Designing a minibinder against a helix-turn-helix protein from Thermoplasmata

A lone tryptophan sits among nonpolar and charged helix residues at this site on the target, an HTH cro/C1-type domain-containing protein from Thermoplasmata, of which the sequence shown may be one domain. Every structure and outcome here comes from a model's prediction, and none from an experiment.

Target: MTFKTPCEKIVWNLLPAIRRELAISLINKQKLSQKEVAEKLGISEAAVSRYINGKRGGLGILKNEKVKNQIDKSAKKIINGNEEIVIKETCQVCKLLQTNEILIDIA

Starting 82-residue binder: GLSRKELAARSLERVAERVGSPVARRAGRRFRALLPEIKDDDPMLLFSIMYHASLVIDDPDASDADVDRLVRRVRRRIRARR

Predicted starting complex, target first:
């Protein structure tokens, strides 16, 4: 059995970390406003602010270059996509973190 | 062993209880209730349930209306794939 990350880790740790890094990439590399990020990711502006300014989701997943490159690639696809694309891209990043056993420092 | 749906159900409950708010607990129950509606071999629908649950459980400003809206959205997606 290939071990899969428990659903709790995905829901509580991985998904917020991925959303944070996607939000940062959309702002820094795709030049979206926080309002535009909120619209693209389907979250509130308050949630965007918590991710980029607060401590939620700061797990250092960008230390791995594969993950960093995938985040930036996924952000680019999200620009021209709908919610289904956001979910698909989030899933792809999540799989990358899990199947390649990329280390995640999660408490 | 536990199936993927059973693991997901327990995980949603535990995460909702960790947050502990009434909205988070209700979200855990409502998204958990969607799991019997998906086929065991549809990992994208399972992920979609976890994805949307995470959005409202992780948001301290989320309301019961937000939970209901997202549950309906996911249920529509589940039924469209039947």
């Amino acid at each position: 059995m290939t071990f899969k990350t428990p659903c709790e880790k995905i829901v509580w740790n991985l998904l917020p970390a991925i959303r944070r890094e996607l939000a940062i990439s959309l702002i820094n590399k795709q030049k979206l406003s926080q309002k535009e990020v909120a619209e693209k990711l389907g979250i509130s502006e308050a949630a965007v602010s918590r991710y980029i300014n607060g401590k939620r989701g700061g797990l250092g997943i960008l230390k791995n270059e594969k993950v960093k490159n995938q985040i930036d690639k996924s952000a680019k696809k999200i620009i021209n996509g709908n919610e289904e694309i956001v979910i698909k891209e989030t899933c792809q990043v999540c799989k990358l973190l899990q199947t390649n056993e990329i280390l995640i420092d999660i408490a | 062993g536990l199936s993927r749906k059973e693991l997901a159900a327990r995980s949603l409950e535990r995460v909702a209880e960790r947050v502990g708010s009434p909205v988070a607990r209700r979200a855990g129950r409502r998204f958990r209730a969607l799991l019997p509606e998906i086929k065991d071999d549809d990992p994208m629908l399972l992920f979609s349930i976890m994805y949307h649950a995470s959005l409202v459980i992780d948001d301290p400003d989320a309301s019961d209306a937000d939970v209901d809206r997202l549950v309906r959205r996911v249920r529509r997606r589940i039924r469209a794939r039947r």

Each round alters the reference, meaning the best design so far, and is compared with it. Residues belong to the binder unless marked as the target's.

1. What happens with L7->R and R18->V, both in helix 1? Result: predicted binding is about unchanged, so the reference stays. R7, like the leucine, only grazes target C7. V18 trades a salt bridge with target E8 and contact with target W12 for contacts with target M1 and F3, which may compensate.

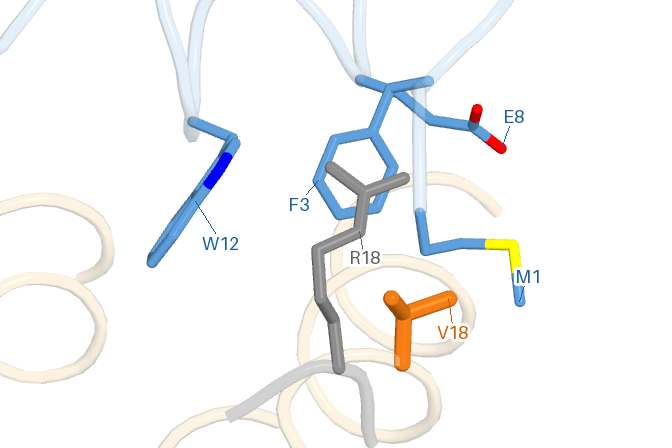
R18->V near target M1, F3, E8 and W12, with the old side chain gray, the new one orange and target residues blue. Here and below, any dashes link polar atoms that lie close in one sampled model; some don't hold up in repeat predictions, and the text doesn't count them.

2. How about R18->Q with Y51->R in helix 3? Result: the pair is predicted to diminish binding. Q18 loses the salt bridge, and the binder shifts. Where the tyrosine lay against target I87 and T90, R51 loses the threonine and brings positive charge near target R19, probably an unfavorable pairing.

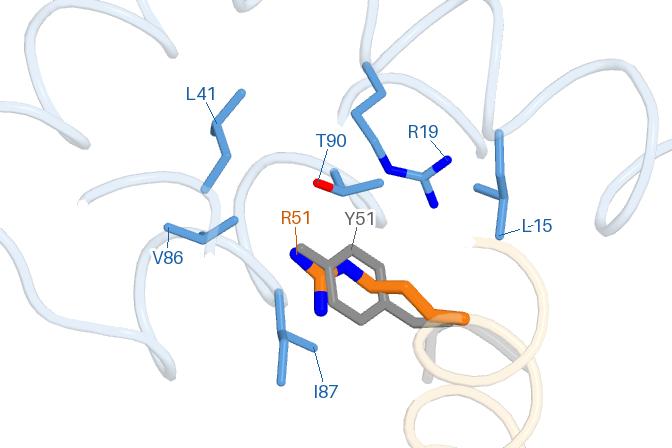
Y51->R near target L15, R19, I87 and T90.

3. What do R14->Q in helix 1 and F47->Y in helix 3 do? Result: they are predicted to diminish binding. Neutral Q14 cannot keep the salt bridge with target E8. Y47 adds hydrogen bonds to target T90 and C91 but leaves target C94, and the binder shifts.

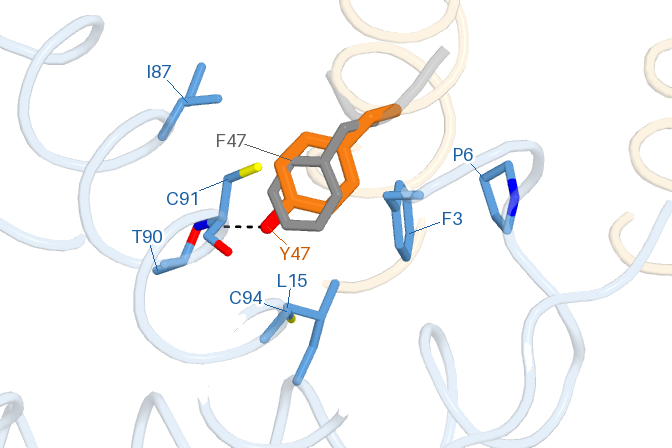
F47->Y near target L15, I87, T90, C91 and C94.

4. And S11->A in helix 1 with H52->R in helix 3? Result: this is predicted to boost binding, and both substitutions enter the reference. A11 loses a backbone hydrogen bond to target E8 but stays against target C7 and E8. R52 replaces a hydrogen bond to target E83 with salt bridges to target E83 and E84. Either alanine's helix preference or the charge pairing could be responsible.

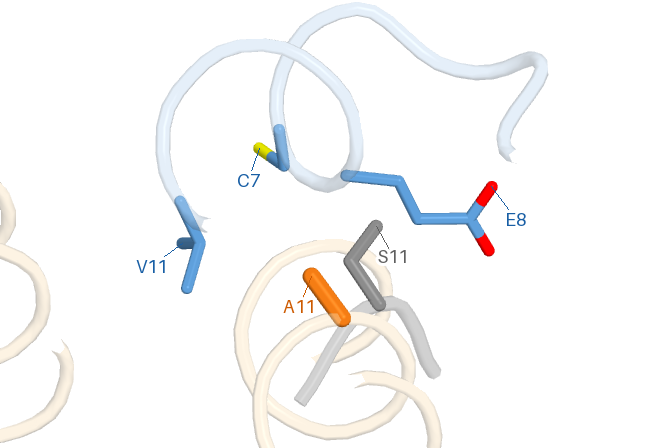
S11->A near target C7, E8 and V11.

5. What follows from R10->E, E17->A, F47->Y and, in helix 4, L70->M? Result: the set is predicted to diminish binding. Positions 10, 17 and 70 have little or no target contact. Y47 keeps the phenylalanine's neighbors and hydrogen-bonds to the backbone of target T90. Its hydroxyl may suit this largely nonpolar patch poorly, though the contacts give no clear cause.

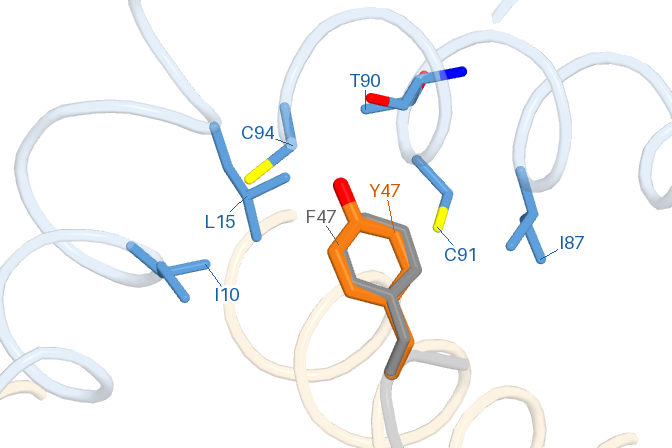
F47->Y near target I10, L15, I87, T90 and C94.

6. Where do L7->Y and M50->Q lead? Result: together they are predicted to diminish binding. Y7 gains contact with target T5 and C7. In helix 3, M50 covered target C7 and V11, while Q50 keeps only the valine; a polar amide is plausibly a poorer partner for them.

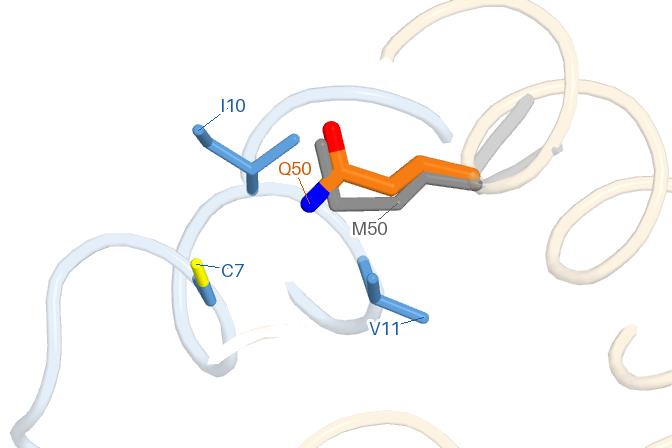
M50->Q near target C7, I10 and V11.

7. What about R14->L, S48->A, S54->D and L55->F? Result: this combination is predicted to diminish binding sharply. L14 forfeits the salt bridge with target E8. In helix 3, A48 and F55 add contacts, while D54 pairs with target R19 but loses the serine's hydrogen bond to the backbone of target V11. Placing a charge beside target L15 may also be costly.

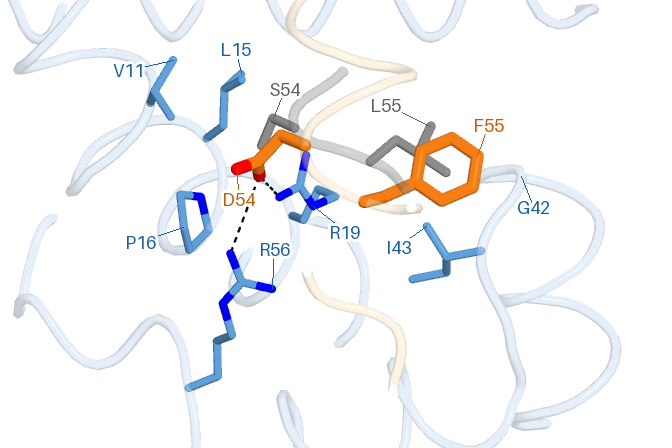
S54->D and L55->F near target V11, L15, R19 and I43.

8. How does the binder respond to V15->L, D58->P, D59->E and R77->H? Result: they are predicted to diminish binding. L15 adds contact with target E8, and E59, in the loop, pairs with target R50. However, P58, ending helix 3, loses the aspartate's polar links to target R50, Y51 and R56. In helix 4, H77 swaps a salt bridge with target E84 for a hydrogen bond.

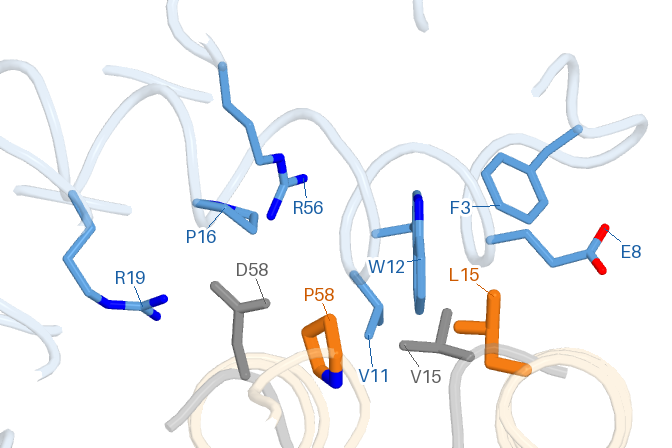
V15->L and D58->P near target V11, W12, P16 and R56.

9. What comes of R10->H, Y51->M, S54->P and L55->M? Result: these are predicted to diminish binding greatly, and the model cannot place the binder reliably. Y51, S54 and L55 all touched the target from helix 3. Proline lacks the backbone hydrogen a helix needs, making P54 a plausible but unproven cause.

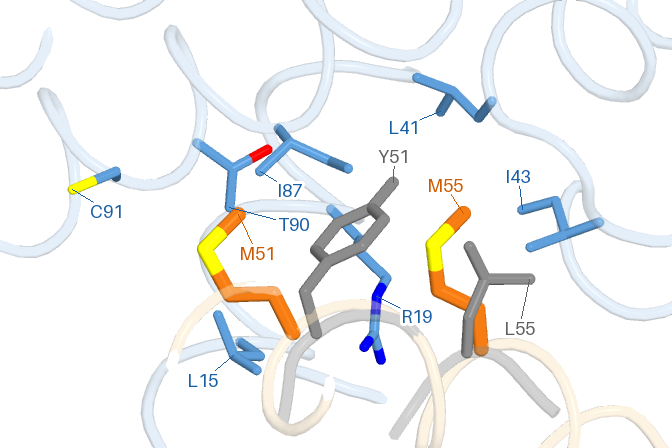
Y51->M and L55->M near target L15, R19, I43 and I87.

10. What is the effect of L12->I, F47->L, L55->Y and D59->P? Result: the group is predicted to diminish binding. I12 loses target V11, and the smaller L47 no longer reaches target L15 or C94. Y55 takes over hydrogen bonding to target S44 from the aspartate that P59 replaces.

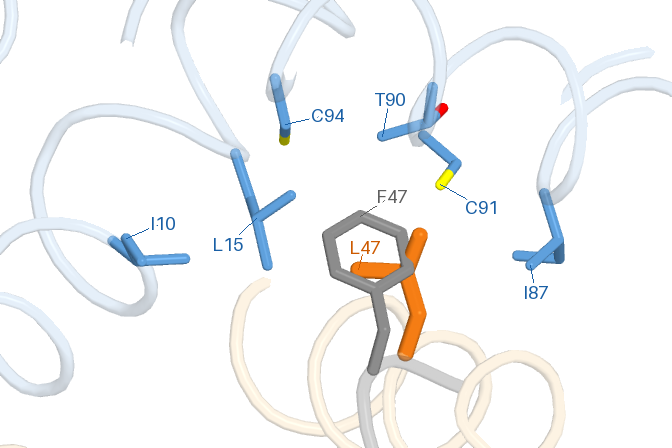
F47->L near target L15, I87, T90, C91 and C94.

11. How do E17->R, R52->H, S54->G and D59->E fare? Result: they are predicted to diminish binding. R17 makes no lasting contact, and E59 still reaches target S44. H52 falls back from salt bridges to a hydrogen bond with target E83. G54, lacking a side chain, loses the hydrogen bonds to target V11 and R19 and may loosen the helix.

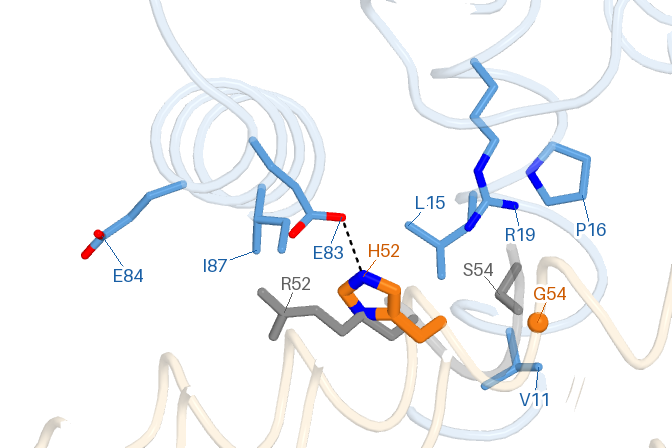
R52->H and S54->G near target V11, R19, E83 and E84.

12. What of R10->L with F47->M? Result: this pairing is predicted to diminish binding. L10 merely brushes target E8. M47 keeps most of the ring's neighbors but loses target T90, suggesting that a flexible chain fills this space less well.

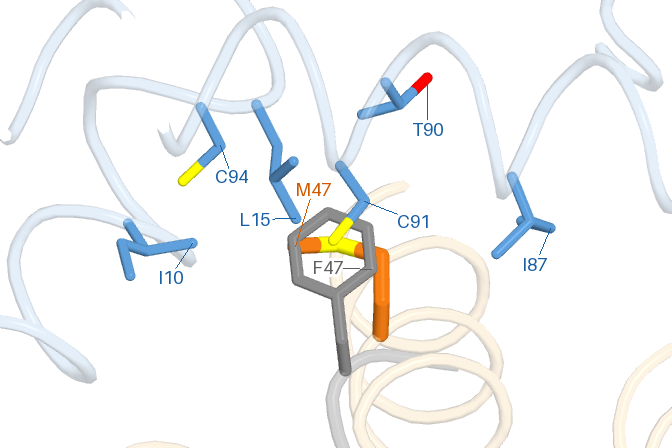
F47->M near target L15, I87, T90, C91 and C94.

13. What happens with Y51->N and R52->D? Result: the two are predicted to diminish binding. N51 hydrogen-bonds to target R19 but abandons target I87 and T90. D52 turns attraction to target E83 into likely repulsion and also leaves target I87.

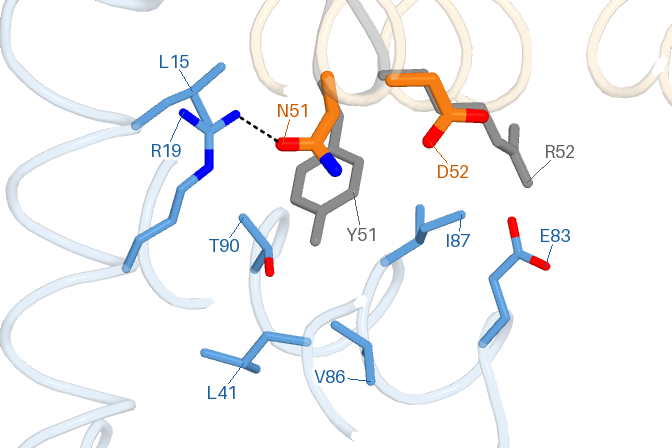
Y51->N and R52->D near target R19, E83, I87 and T90.

14. And A11->R with P60->I in the loop? Result: this is predicted to diminish binding. R11 leaves target C7 and E8 for target W12, and V15 loses target F3 and V11, as though the long side chain does not fit. I60 retains little of the proline's contact with target A47 and R50.

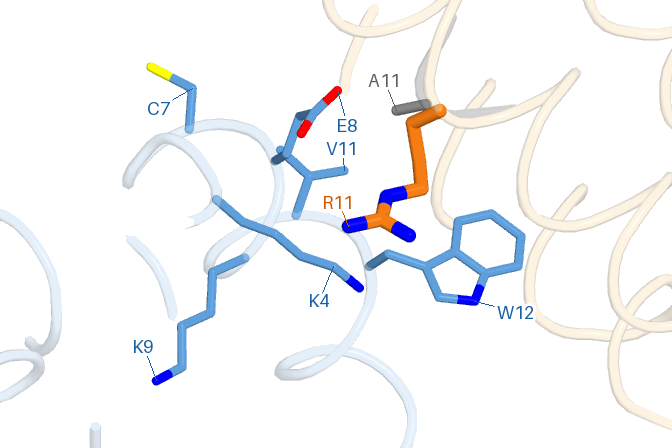
A11->R near target C7, E8, V11 and W12.

15. What do V15->I, R52->H, D61->E and R77->V bring? Result: they are predicted to diminish binding. I15 keeps the valine's partners, while E61, in the loop, leaves target S44. H52 and V77 give up the salt bridges to target E83 and E84, a possible source of the decline.

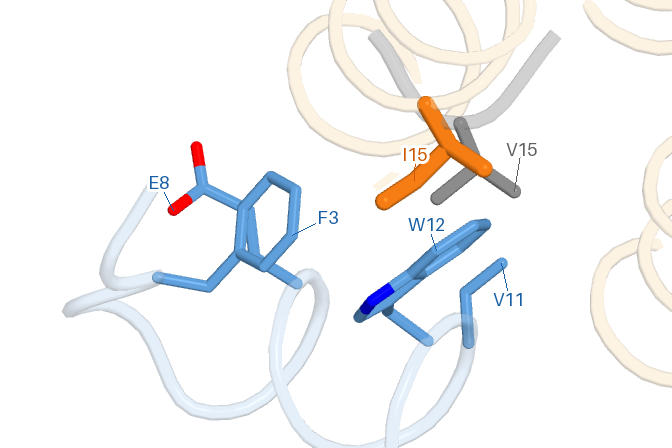
V15->I near target F3, E8, V11 and W12.

16. How about R52->E with L55->K? Result: predicted binding stays much the same, and neither is kept. E52 puts negative charge near target E83, but K55 forms its own salt bridge there while still touching target I43. The lysine may offset the loss, suggesting that the positive partner can come from another position.

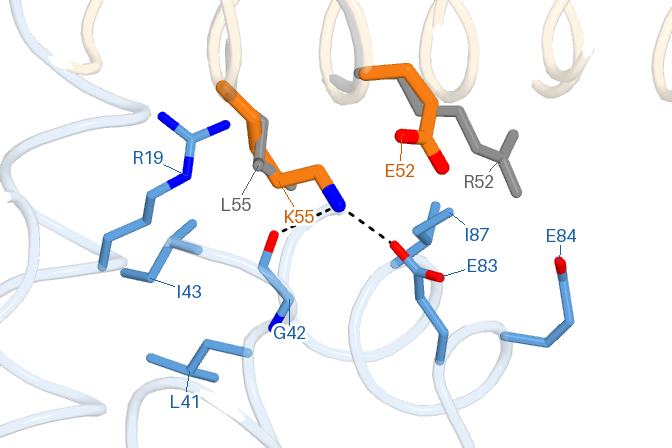
L55->K and R52->E near target G42, I43, E83 and E84.

17. Where do F47->W and S54->Q take the design? Result: they are predicted to diminish binding. W47 adds target I10 and hydrogen bonds to target I87 and T90. Q54 reaches target P16 but loses the backbone hydrogen bond to target V11. Neighboring M44 and M50 lose contacts, so the extra bulk may disturb the fit.

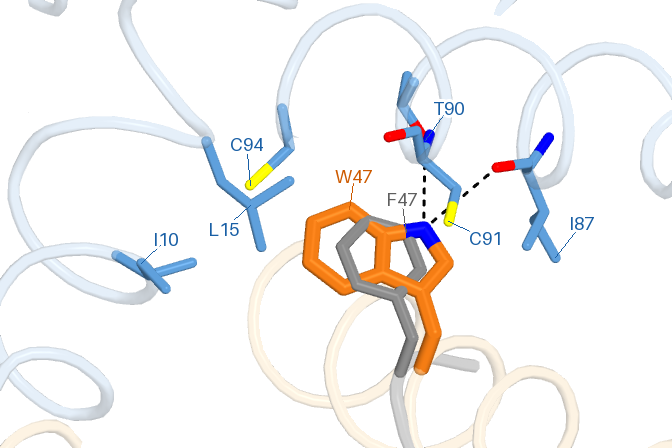
F47->W near target I10, L15, I87, T90 and C94.

18. What follows from L7->H, P43->S, I57->F and R77->E? Result: the set is predicted to boost binding and becomes the reference. H7 still only skims target C7, S43 makes no lasting contact, and E77 loses the salt bridge with target E84. In helix 3, F57 reaches target V11 where isoleucine had no steady partner, and Y51 gains target L15 and R19. Better nonpolar coverage may explain the gain, though no substitution is isolated.

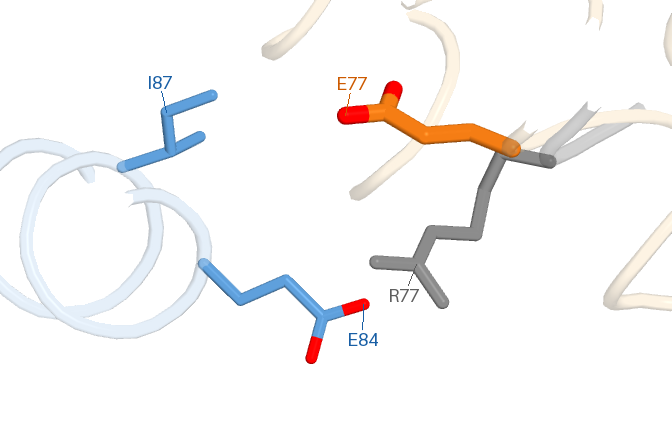
R77->E near target E84 and I87.

19. What about A8->M, R14->Y, R52->M and D61->W? Result: these are predicted to diminish binding. M8 stays at the margin of target C7. Y14, M52 and W61 lose salt bridges to target E8, E83 and R50 respectively, and their nonpolar contacts apparently do not compensate.

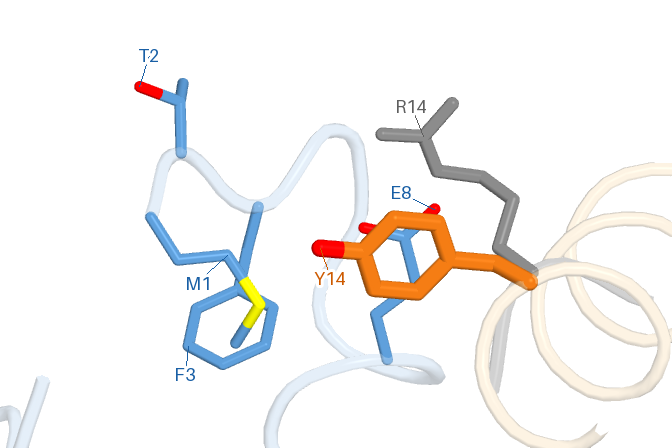
R14->Y near target M1, T2, F3 and E8.

The best design comes from round 18 and carries L7->H, S11->A, P43->S, H52->R, I57->F and R77->E. It is predicted to boost binding greatly over the start, with a confidently modelled interface.

Final binder: GLSRKEHAARALERVAERVGSPVARRAGRRFRALLPEIKDDDSMLLFSIMYRASLVFDDPDASDADVDRLVRRVRREIRARR

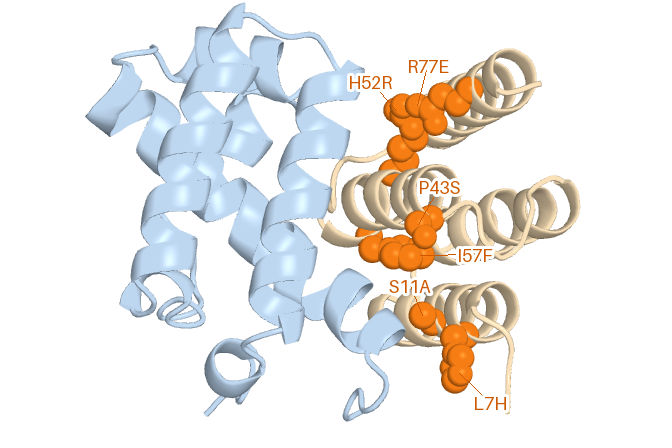
The final complex, with the target pale blue, the binder pale orange and side chains that differ from the start as orange spheres.

What does this target want? Since substitutions always come in groups, the lessons are inferences. The predictions favor a nonpolar center: F47 against target L15, I87, T90, C91 and C94, Y51 beside it, and M50 and F57 on target V11. They favor small residues at 11 and 54, with S54 hydrogen-bonding to target V11 and R19, and V15 and V19 against target W12.

Around that center they favor complementary charges: R14 for target E8, a positive side chain such as R52 for target E83, and D58, D59 and D61 for target R19 and R50. They weigh against replacing F47 with smaller, larger or more polar residues, losing the ring at 51, placing proline within helix 3, and leaving like charges uncompensated.